The target was a bacterial protein of the colicin immunity protein / pyocin immunity protein family.

Target sequence: MTREKLIDLVIEIISVEGKTLEQIDRLIEVFEKNVPHPSPTDLIYHEDLTPEEIVDKALRYKPIQL

Starting antibody Fv (residues prefixed H: for heavy and L: for light, each chain numbered sequentially): VH: QVQLQESGPGLVKPSETLSLTCTVSGGASVSSGFPWGWIRQPPGKGLEWIGSIHGGGSTNYNPSLKSRVTISVDTSKNQFSLKMNSMTAADTAVYYCARARTGISLLSGSRIRGLSDYWGQGTLVTVSS VL: QSALTQPPSVSGAPGQRVAISCTGSSANIGAGYSVHWYQQLPRTAPKLLIYGNNPSSSGVPDRFSGSQSGTSASLVITGLQPEDEADYFCQSYDDSLNAAVFGTGTKVTVL

Modelled complex:
């Protein structure tokens, strides 16, 4: 999924108009499957981040090297 | 289906510490980014928010209770917990655990905060000698 | 106490419209925080019914609707049914307390 499509998805997740929480949870699952960050809801539910910042942090995540 | 279940003693002596645990199941994880919260309700009275814990361990407490309250997470057991010191009869209540949620309306700019979308069944805690 | 204020009770006959007010302040609803509504049936946990202007789930009857303006909010029940008899709590967030705040609660009685 492209960066632009991921930004659109985050906008859709945090924009509550006309959605049930069930619908939002399904969109969150799609986002989680498309980014390397292990818990992207940490980013989504941080009130200080823009959709662009959320996606960029979610994509830039580097797994811990063992 | 997210499920929450409170556990702990139903009776606490005055001045002692309440310790409650919420077990999360149904495909949900306490390590997800959702805030996890505690709310109480004295018998026949309204709801009082106690506090929450966010992923990463950050906490937010009701200022009227903050000096007595600690909320923590045990990711290995998929649980979060409430400790409340110096219990009195005024602390007799049904205690609920809940999953919280935040968000924003991009059209109106309205902010969603402290929303509790899943609740445990509640556990009555009586403070009596 | 910075609780949101609700009428203690409202009542209506089956099929009627009832409204529950939730009055806050510039520190909570007036600071741009959405209002949420919980239904509590006797001896049960509160259940999220409405968040902002939206139903929480597909199971929420469309006779329930929420709105807010300024420092106040309203829950409206149209076509009142006997099973709607419950306690209803509004909830928002308060900047001065940095805390979630609940309304005082309203008992809805179906006559």
């Amino acid at each position: 999924m492209t960066r632009e499509k991921l930004i659109d998805l985050v906008i859709e997740i945090i924009s509550v108009e006309g959605k049930t929480l069930e619908q939002i949870d399904r969109l969150i699952e799609v986002f989680e499957k498309n980014v390397p960050h292990p818990s992207p809801t940490d980013l989504i539910y941080h009130e200080d981040l823009t959709p662009e910042e959320i996606v960029d942090k979610a994509l830039r995540y580097k797994p811990i090297q063992l | 289906q997210v499920q929450l279940q409170e556990s702990g003693p139903g009776l606490v002596k005055p001045s002692e510490t309440l310790s409650l645990t919420c077990t999360v199941s149904g495909g949900a994880s306490v390590s997800s980014g959702f805030p996890w919260g505690w709310i109480r309700q004295p018998p026949g009275k309204g709801l009082e928010w106690i506090g929450s814990i966010h992923g990463g361990g950050s906490t937010n407490y009701n200022p009227s209770l903050k000096s007595r309250v600690t909320i923590s997470v045990d990711t290995s057991k998929n649980q979060f917990s409430l400790k409340m010191n110096s219990m009195t009869a005024a602390d007799t209540a049904v205690y609920y655990c809940a999953r919280a949620r935040t968000g924003i309306s991009l059209l109106s700019g309205s902010r969603i905060r402290g929303l509790s979308d899943y609740w445990g069944q509640g556990t009555l805690v009586t403070v009596s000698s | 106490q910075s609780a949101l204020t609700q009428p203690p009770s409202v009542s209506g006959a089956p099929g009627q419209r009832v409204a529950i007010s939730c009055t806050g302040s510039s520190a909570n609803i007036g600071a741009g925080y959405s209002v949420h509504w919980y239904q509590q049936l006797p001896r049960t946990a509160p259940k999220l019914l409405i968040y902002g202007n939206n139903p929480s789930s597909s199971g929420v009857p469309d006779r329930f609707s929420g709105s807010q303006s300024g420092t106040s909010a309203s829950l409206v029940i149209t076509g009142l049914q006997p099973e709607d008899e419950a306690d209803y709590f509004c909830q928002s967030y308060d900047d001065s307390l940095n805390a979630a705040v609940f309304g005082t609660g309203t008992k809805v009685t179906v006559l």

All structures and effects on binding described here came from prediction, not from laboratory measurement.

The first variant carried L:p.Ser57Ala, at a CDR-L2 serine that lay against target Glu22. According to the prediction, it held the target no better or worse than the starting design, which remained the reference. Alanine only grazed target Thr20 and Glu22, suggesting that the hydroxyl had contributed little.

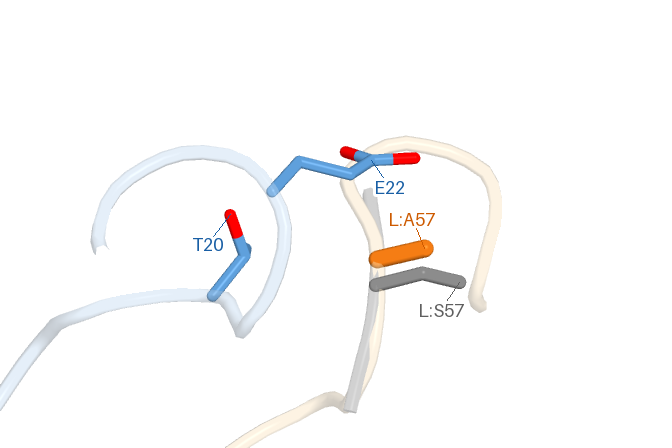
L:p.Ser57Ala beside target Thr20 and Glu22, with the old side chain gray, the new one orange and target residues blue. Only one of the repeated predictions is pictured each time, with dashes for its possible hydrogen bonds; the text goes by what most predictions agree on, which may be fewer bonds.

H:p.Gly33Glu replaced a CDR-H1 glycine whose backbone hydrogen-bonded to target Thr41. When it was introduced, predicted binding was essentially unchanged, and it was not kept. The glutamate met target Asp42 and His46, forming a backbone hydrogen bond with the latter, while H:Ile104 lost its hold on target Ile14. That loss and the like charge of Asp42 may have offset the new contacts.

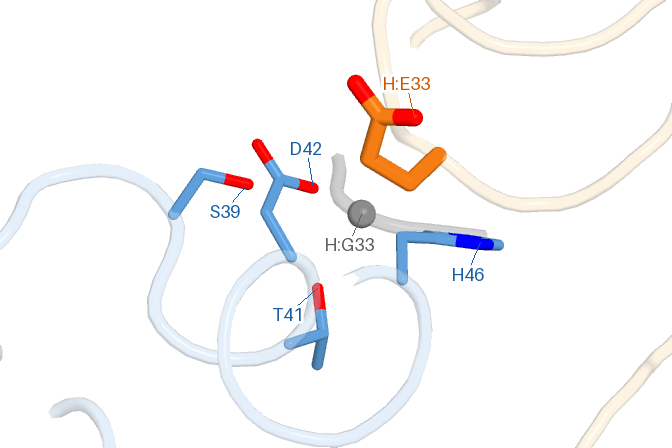
H:p.Gly33Glu with target Thr41, Asp42 and His46.

L:p.Ser58Val altered a serine that hydrogen-bonded to target Glu22 through both side chain and backbone. It left modelled binding about the same and was set aside. Valine preserved the backbone bond, so the side-chain bond appeared dispensable.

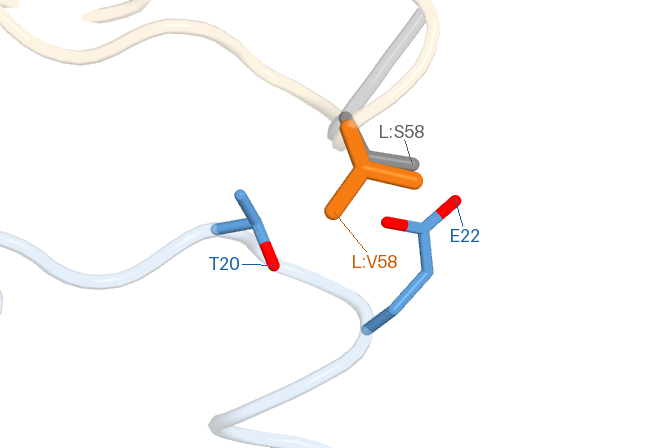
L:p.Ser58Val with target Thr20 and Glu22.

The next variant combined H:p.Phe34Gly, H:p.Thr102Leu, L:p.Asn54Ala and L:p.Ser57Asp. H:Phe34 had rested on target Thr41 and Tyr45, H:Thr102 had brushed Tyr45, L:Asn54 had hydrogen-bonded to the backbone of Val16 and Gly18, and L:Ser57 had met Glu22. The predicted effect was weaker binding than the reference. No reliable complex emerged; losing the ring, losing the amide or placing an acid beside target Glu22 could each have contributed.

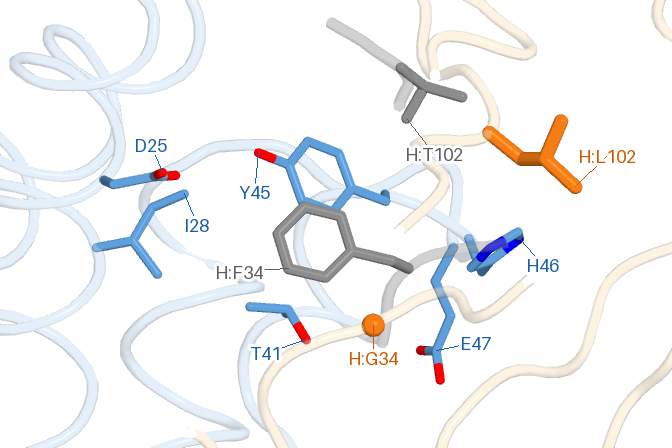
H:p.Phe34Gly and H:p.Thr102Leu near target Thr41 and Tyr45.

H:p.Arg99Tyr exchanged a CDR-H3 arginine that formed a salt bridge with target Asp25. Here, computed binding got worse. The variant could not be placed with confidence, but a neutral ring could not have replaced the charge pairing, which probably mattered in this pose.

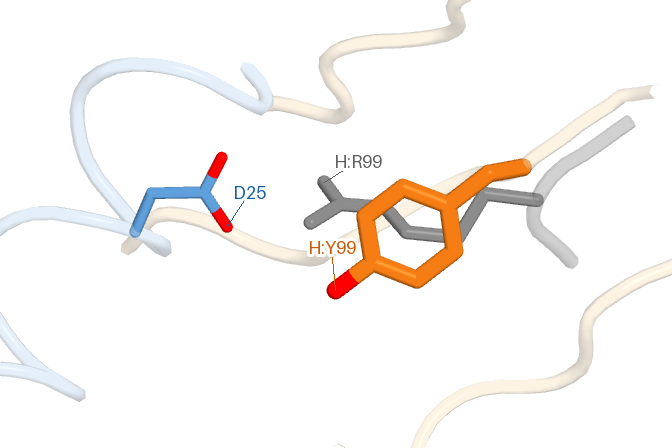
H:p.Arg99Tyr, laid onto the reference pose, with target Asp25.

H:p.Ser32Asp, H:p.Arg101Lys, H:p.Gly103Asp and L:p.Ser57Gln came together. H:Arg101 had lain on target Leu21 and paired with Asp25, and L:Ser57 had met Glu22. H:Ser32 had skimmed target Ser39, Thr41 and Asp42, and H:Gly103 had skimmed Ile14. With these changes, predicted binding suffered. The pose was uncertain, though the added acids may have suited an acidic target poorly, and lysine lacks arginine's broad hydrogen-bonding group.

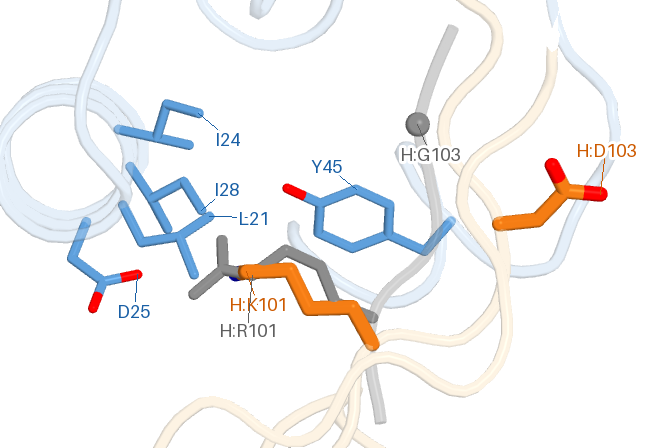
H:p.Arg101Lys and H:p.Gly103Asp near target Leu21, Asp25 and Tyr45.

H:p.Phe34Gly, L:p.Asn54Ala and L:p.Ser57Asp returned with H:p.Gly114Arg. The first three sites had touched the target at Thr41 and Tyr45, at Val16 and Gly18, and at Glu22, respectively; H:Gly114 had no lasting contact. According to the prediction, the variant was worse at holding the target. It again lacked a dependable pose, casting suspicion on the three recurring changes without separating them.

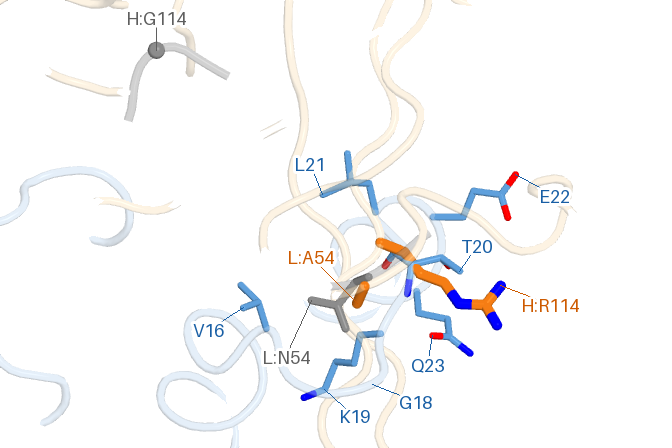
L:p.Asn54Ala and H:p.Gly114Arg, laid onto the reference pose, near target Val16, Gly18 and Leu21.

H:p.Thr102Pro changed the CDR-H3 threonine that brushed target Tyr45. When it entered the reference, predicted binding improved greatly, and this variant became the new reference. The pose shifted: proline and H:Ile104 both settled against target Tyr45, H:Leu106 reached Val16, and H:Leu107 took over from H:Ile104 the backbone hydrogen bond with Ile14. The H:Gly33 hydrogen bond and H:Arg99 salt bridge disappeared. Proline restricts the backbone and stacks well on aromatic rings, so it probably favored a loop shape that fitted this hydrophobic surface.

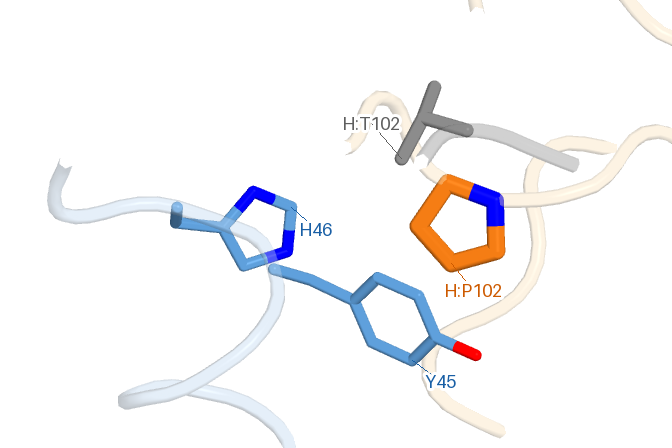
H:p.Thr102Pro with target Tyr45 and His46, the old binder laid onto the new pose.

H:p.Gly103Met, H:p.Ser105Asn, H:p.Leu107Ile and L:p.Asn54Lys followed. H:Gly103 had grazed target Tyr45, H:Ser105 had hydrogen-bonded to Asp48, H:Leu107 had gripped Ile14, and L:Asn54 had bonded to the Gly18 backbone. The combination greatly weakened modelled binding. The three new heavy-chain residues made no persistent contact, and the lysine only skimmed target residues 16–19. H:Ile104 moved from target Tyr45 to Val16 and the old H:Gly33 and H:Arg99 bonds returned, suggesting a slide back toward the earlier pose.

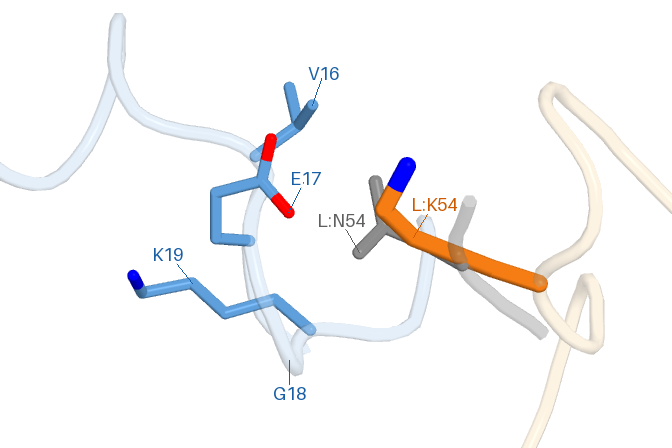
L:p.Asn54Lys with target Val16, Glu17, Gly18 and Lys19.

Another variant joined H:p.Gly33Glu, L:p.Ser56Ala, L:p.Ser57Ala and L:p.Ala100Gln. L:Ser56 had shared a backbone hydrogen bond with target Leu21, L:Ser57 had brushed Thr20 and Glu22, and the other two had no stable contact. The predicted effect was improved binding, and all four changes passed into the reference. L:Ala56 kept the backbone bond, H:Glu33 grazed target Thr41 and Tyr45, L:Ala57 grazed Thr20, and L:Gln100 stayed clear. These contacts did not explain the gain, and no single change could be credited.

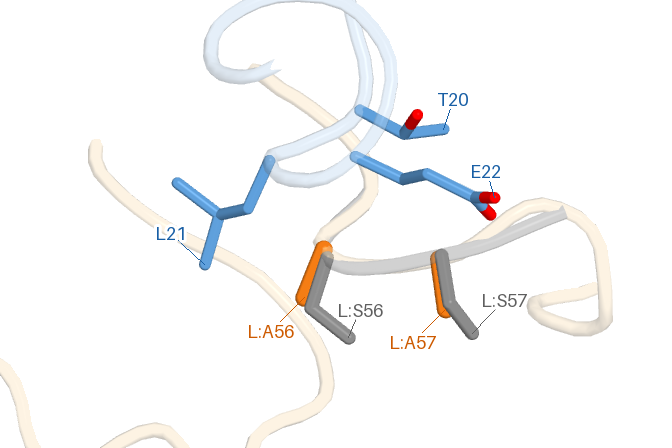
L:p.Ser56Ala and L:p.Ser57Ala with target Thr20, Leu21 and Glu22.

H:p.Arg101Asn, H:p.Arg111Lys, H:p.Leu115Asn and L:p.Tyr51Ile were applied together. H:Arg101, H:Leu115 and the framework residue L:Tyr51 had all pressed on target Leu21. H:Arg101 had also paired with target Asp25, L:Tyr51 had covered Val16, Lys19 and Thr20 and bonded to the Lys19 backbone, and H:Arg111 had brushed Glu47. This time, computed binding got far worse. No trustworthy pose was found, plausibly because the salt bridge and the nonpolar cover of target Leu21 were disrupted at once.

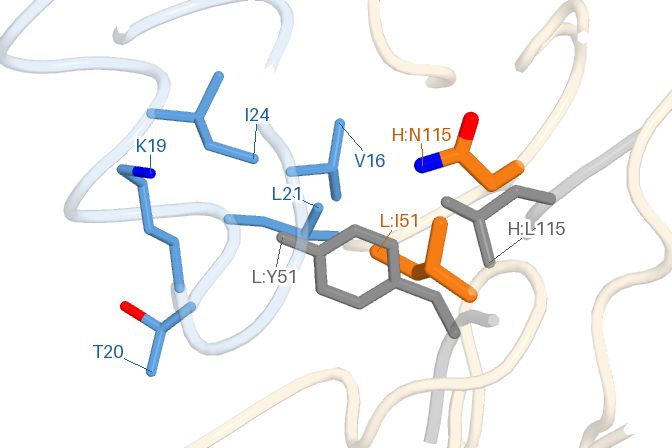
L:p.Tyr51Ile and H:p.Leu115Asn near target Val16, Lys19 and Leu21.

H:p.Ile104Phe, H:p.Ser105Gly, H:p.Leu107Asp and H:p.Leu115Phe all fell in CDR-H3. H:Ile104 had lain against target Ile14, Ile44 and Tyr45, and H:Ser105 had grazed Ile14 and Glu47. H:Leu107 had contacted target Ile11, Ile14 and Pro51, and H:Leu115 had contacted Leu21. Predicted binding suffered. H:Phe104 additionally reached target Ile13 and Val16, H:Phe115 stayed on Leu21, and H:Glu33 gained Asp42 and His46. However, H:Asp107 disengaged and H:Leu106 left target Val16. A carboxylate facing a hydrophobic patch was the likeliest liability, though it was not isolated.

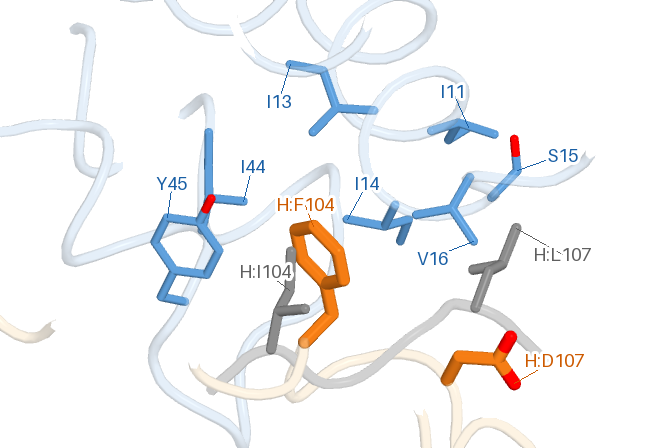
H:p.Ile104Phe and H:p.Leu107Asp near target Ile11, Ile14, Ile44 and Tyr45.

H:p.Gly55Ile, H:p.Pro102Leu, L:p.Asn54Lys and L:p.Ala56Ser formed the next set. H:Gly55 had no regular contact, H:Pro102 had rested on target Tyr45, and L:Asn54 and L:Ala56 had bonded to the backbone of Gly18 and Leu21, respectively. According to the prediction, the variant held the target far less well. Its placement was unreliable. Since serine had been tolerated at L:56, losing the proline or asparagine seemed a likelier cause.

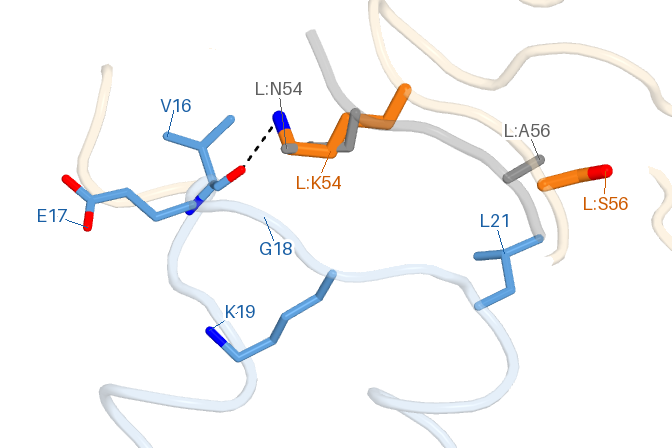
L:p.Asn54Lys and L:p.Ala56Ser near target Gly18, Lys19 and Leu21.

H:p.Gly103Pro, H:p.Leu106Phe, L:p.Asn54Thr and L:p.Ser58Ala were then combined. H:Gly103 had brushed target Tyr45, H:Leu106 had lain on Val16, L:Asn54 had bonded to Gly18, and L:Ser58 had brushed Thr20. When they were introduced, modelled binding was greatly weakened. H:Phe106 spread over target residues 14–16, but L:Thr54 met Gly18 and Lys19 without a hydrogen bond, and L:Tyr51 left Val16. Those losses may have outweighed the added packing.

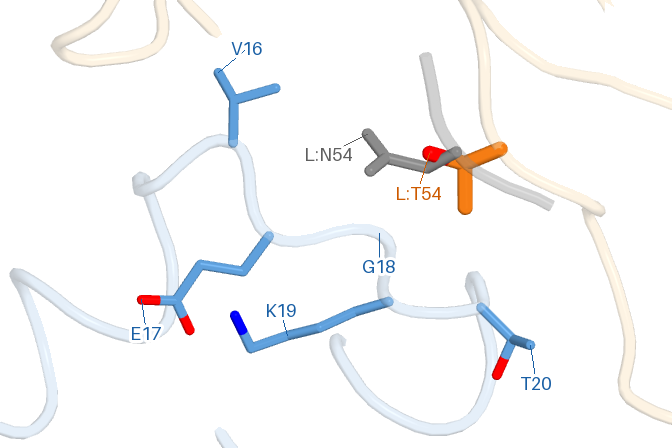
L:p.Asn54Thr with target Val16, Gly18, Lys19 and Thr20.

L:p.Asn54Thr was also made alone, replacing the amide that bonded to the target's Gly18 backbone. It sharply weakened predicted binding, enough to account for the preceding result. Threonine again leaned on target Gly18 and Lys19 without the bond, and L:Tyr51 lost its packing on Lys19. Asparagine's reach and hydrogen-bonding geometry probably mattered, consistent with the poorer predictions for every variant bearing alanine or lysine here.

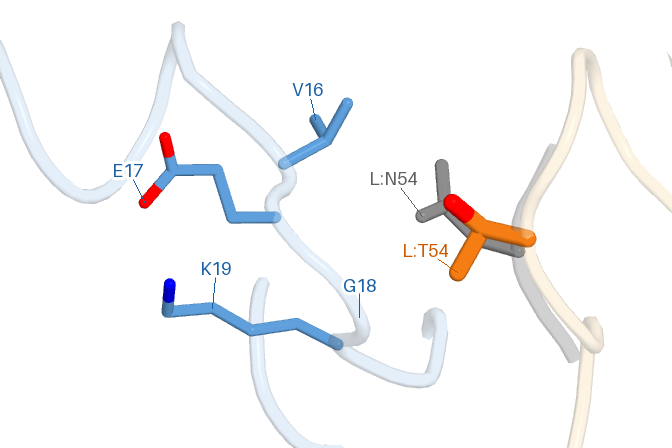
L:p.Asn54Thr with target Val16, Glu17, Gly18 and Lys19.

H:p.Leu115Tyr and H:p.Asp117Arg were paired with L:p.Ala57Ile and L:p.Ser58Asn. H:Leu115 had pressed on target Leu21, H:Asp117 had grazed it, and both light-chain residues had skimmed Thr20. The predicted effect was far weaker binding than the reference. No credible pose resulted, so crowding by the four larger side chains remained a conjecture.

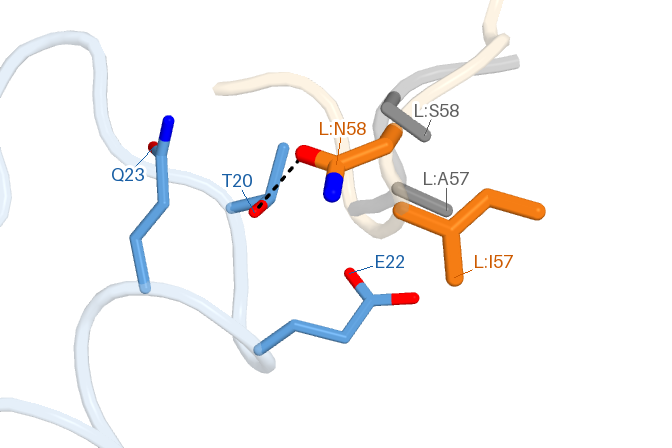
L:p.Ser58Asn and L:p.Ala57Ile with target Thr20, Glu22 and Gln23.

The best design overall therefore carried H:p.Thr102Pro together with H:p.Gly33Glu, L:p.Ser56Ala, L:p.Ser57Ala and L:p.Ala100Gln. It was predicted to bind far better than the starting design, with moderate confidence in the interface.

Final sequence: VH: QVQLQESGPGLVKPSETLSLTCTVSGGASVSSEFPWGWIRQPPGKGLEWIGSIHGGGSTNYNPSLKSRVTISVDTSKNQFSLKMNSMTAADTAVYYCARARPGISLLSGSRIRGLSDYWGQGTLVTVSS VL: QSALTQPPSVSGAPGQRVAISCTGSSANIGAGYSVHWYQQLPRTAPKLLIYGNNPAASGVPDRFSGSQSGTSASLVITGLQPEDEADYFCQSYDDSLNAQVFGTGTKVTVL

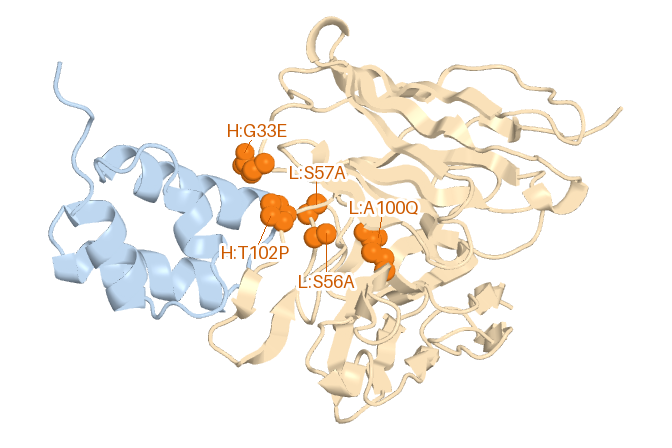
The final complex, with the target pale blue, the binder pale orange and side chains differing from the start as orange spheres.

The predictions favored a nonpolar CDR-H3 fitted to the target's hydrophobic surface: proline at H:102 on Tyr45, and aliphatic side chains at H:104 on Ile14, Ile44 and Tyr45, at H:106 on Val16, and at H:107 on Ile11, Ile14 and Pro51. They also favored enclosing target Leu21 with H:Leu115, L:Tyr51 and H:Arg101, the last pairing with Asp25. The target's exposed backbone was best met by L:Asn54 at Gly18, L:Tyr51 at Lys19 and the main chain of L:56 at Leu21, while L:57 and L:58 needed no hydroxyl in the starting pose. Single changes argued against threonine at L:54 and, in the starting pose, tyrosine at H:99. Combined changes argued more tentatively against losing H:Pro102, placing an acid at H:107, and making the residues around target Leu21 shorter and more polar or much bulkier.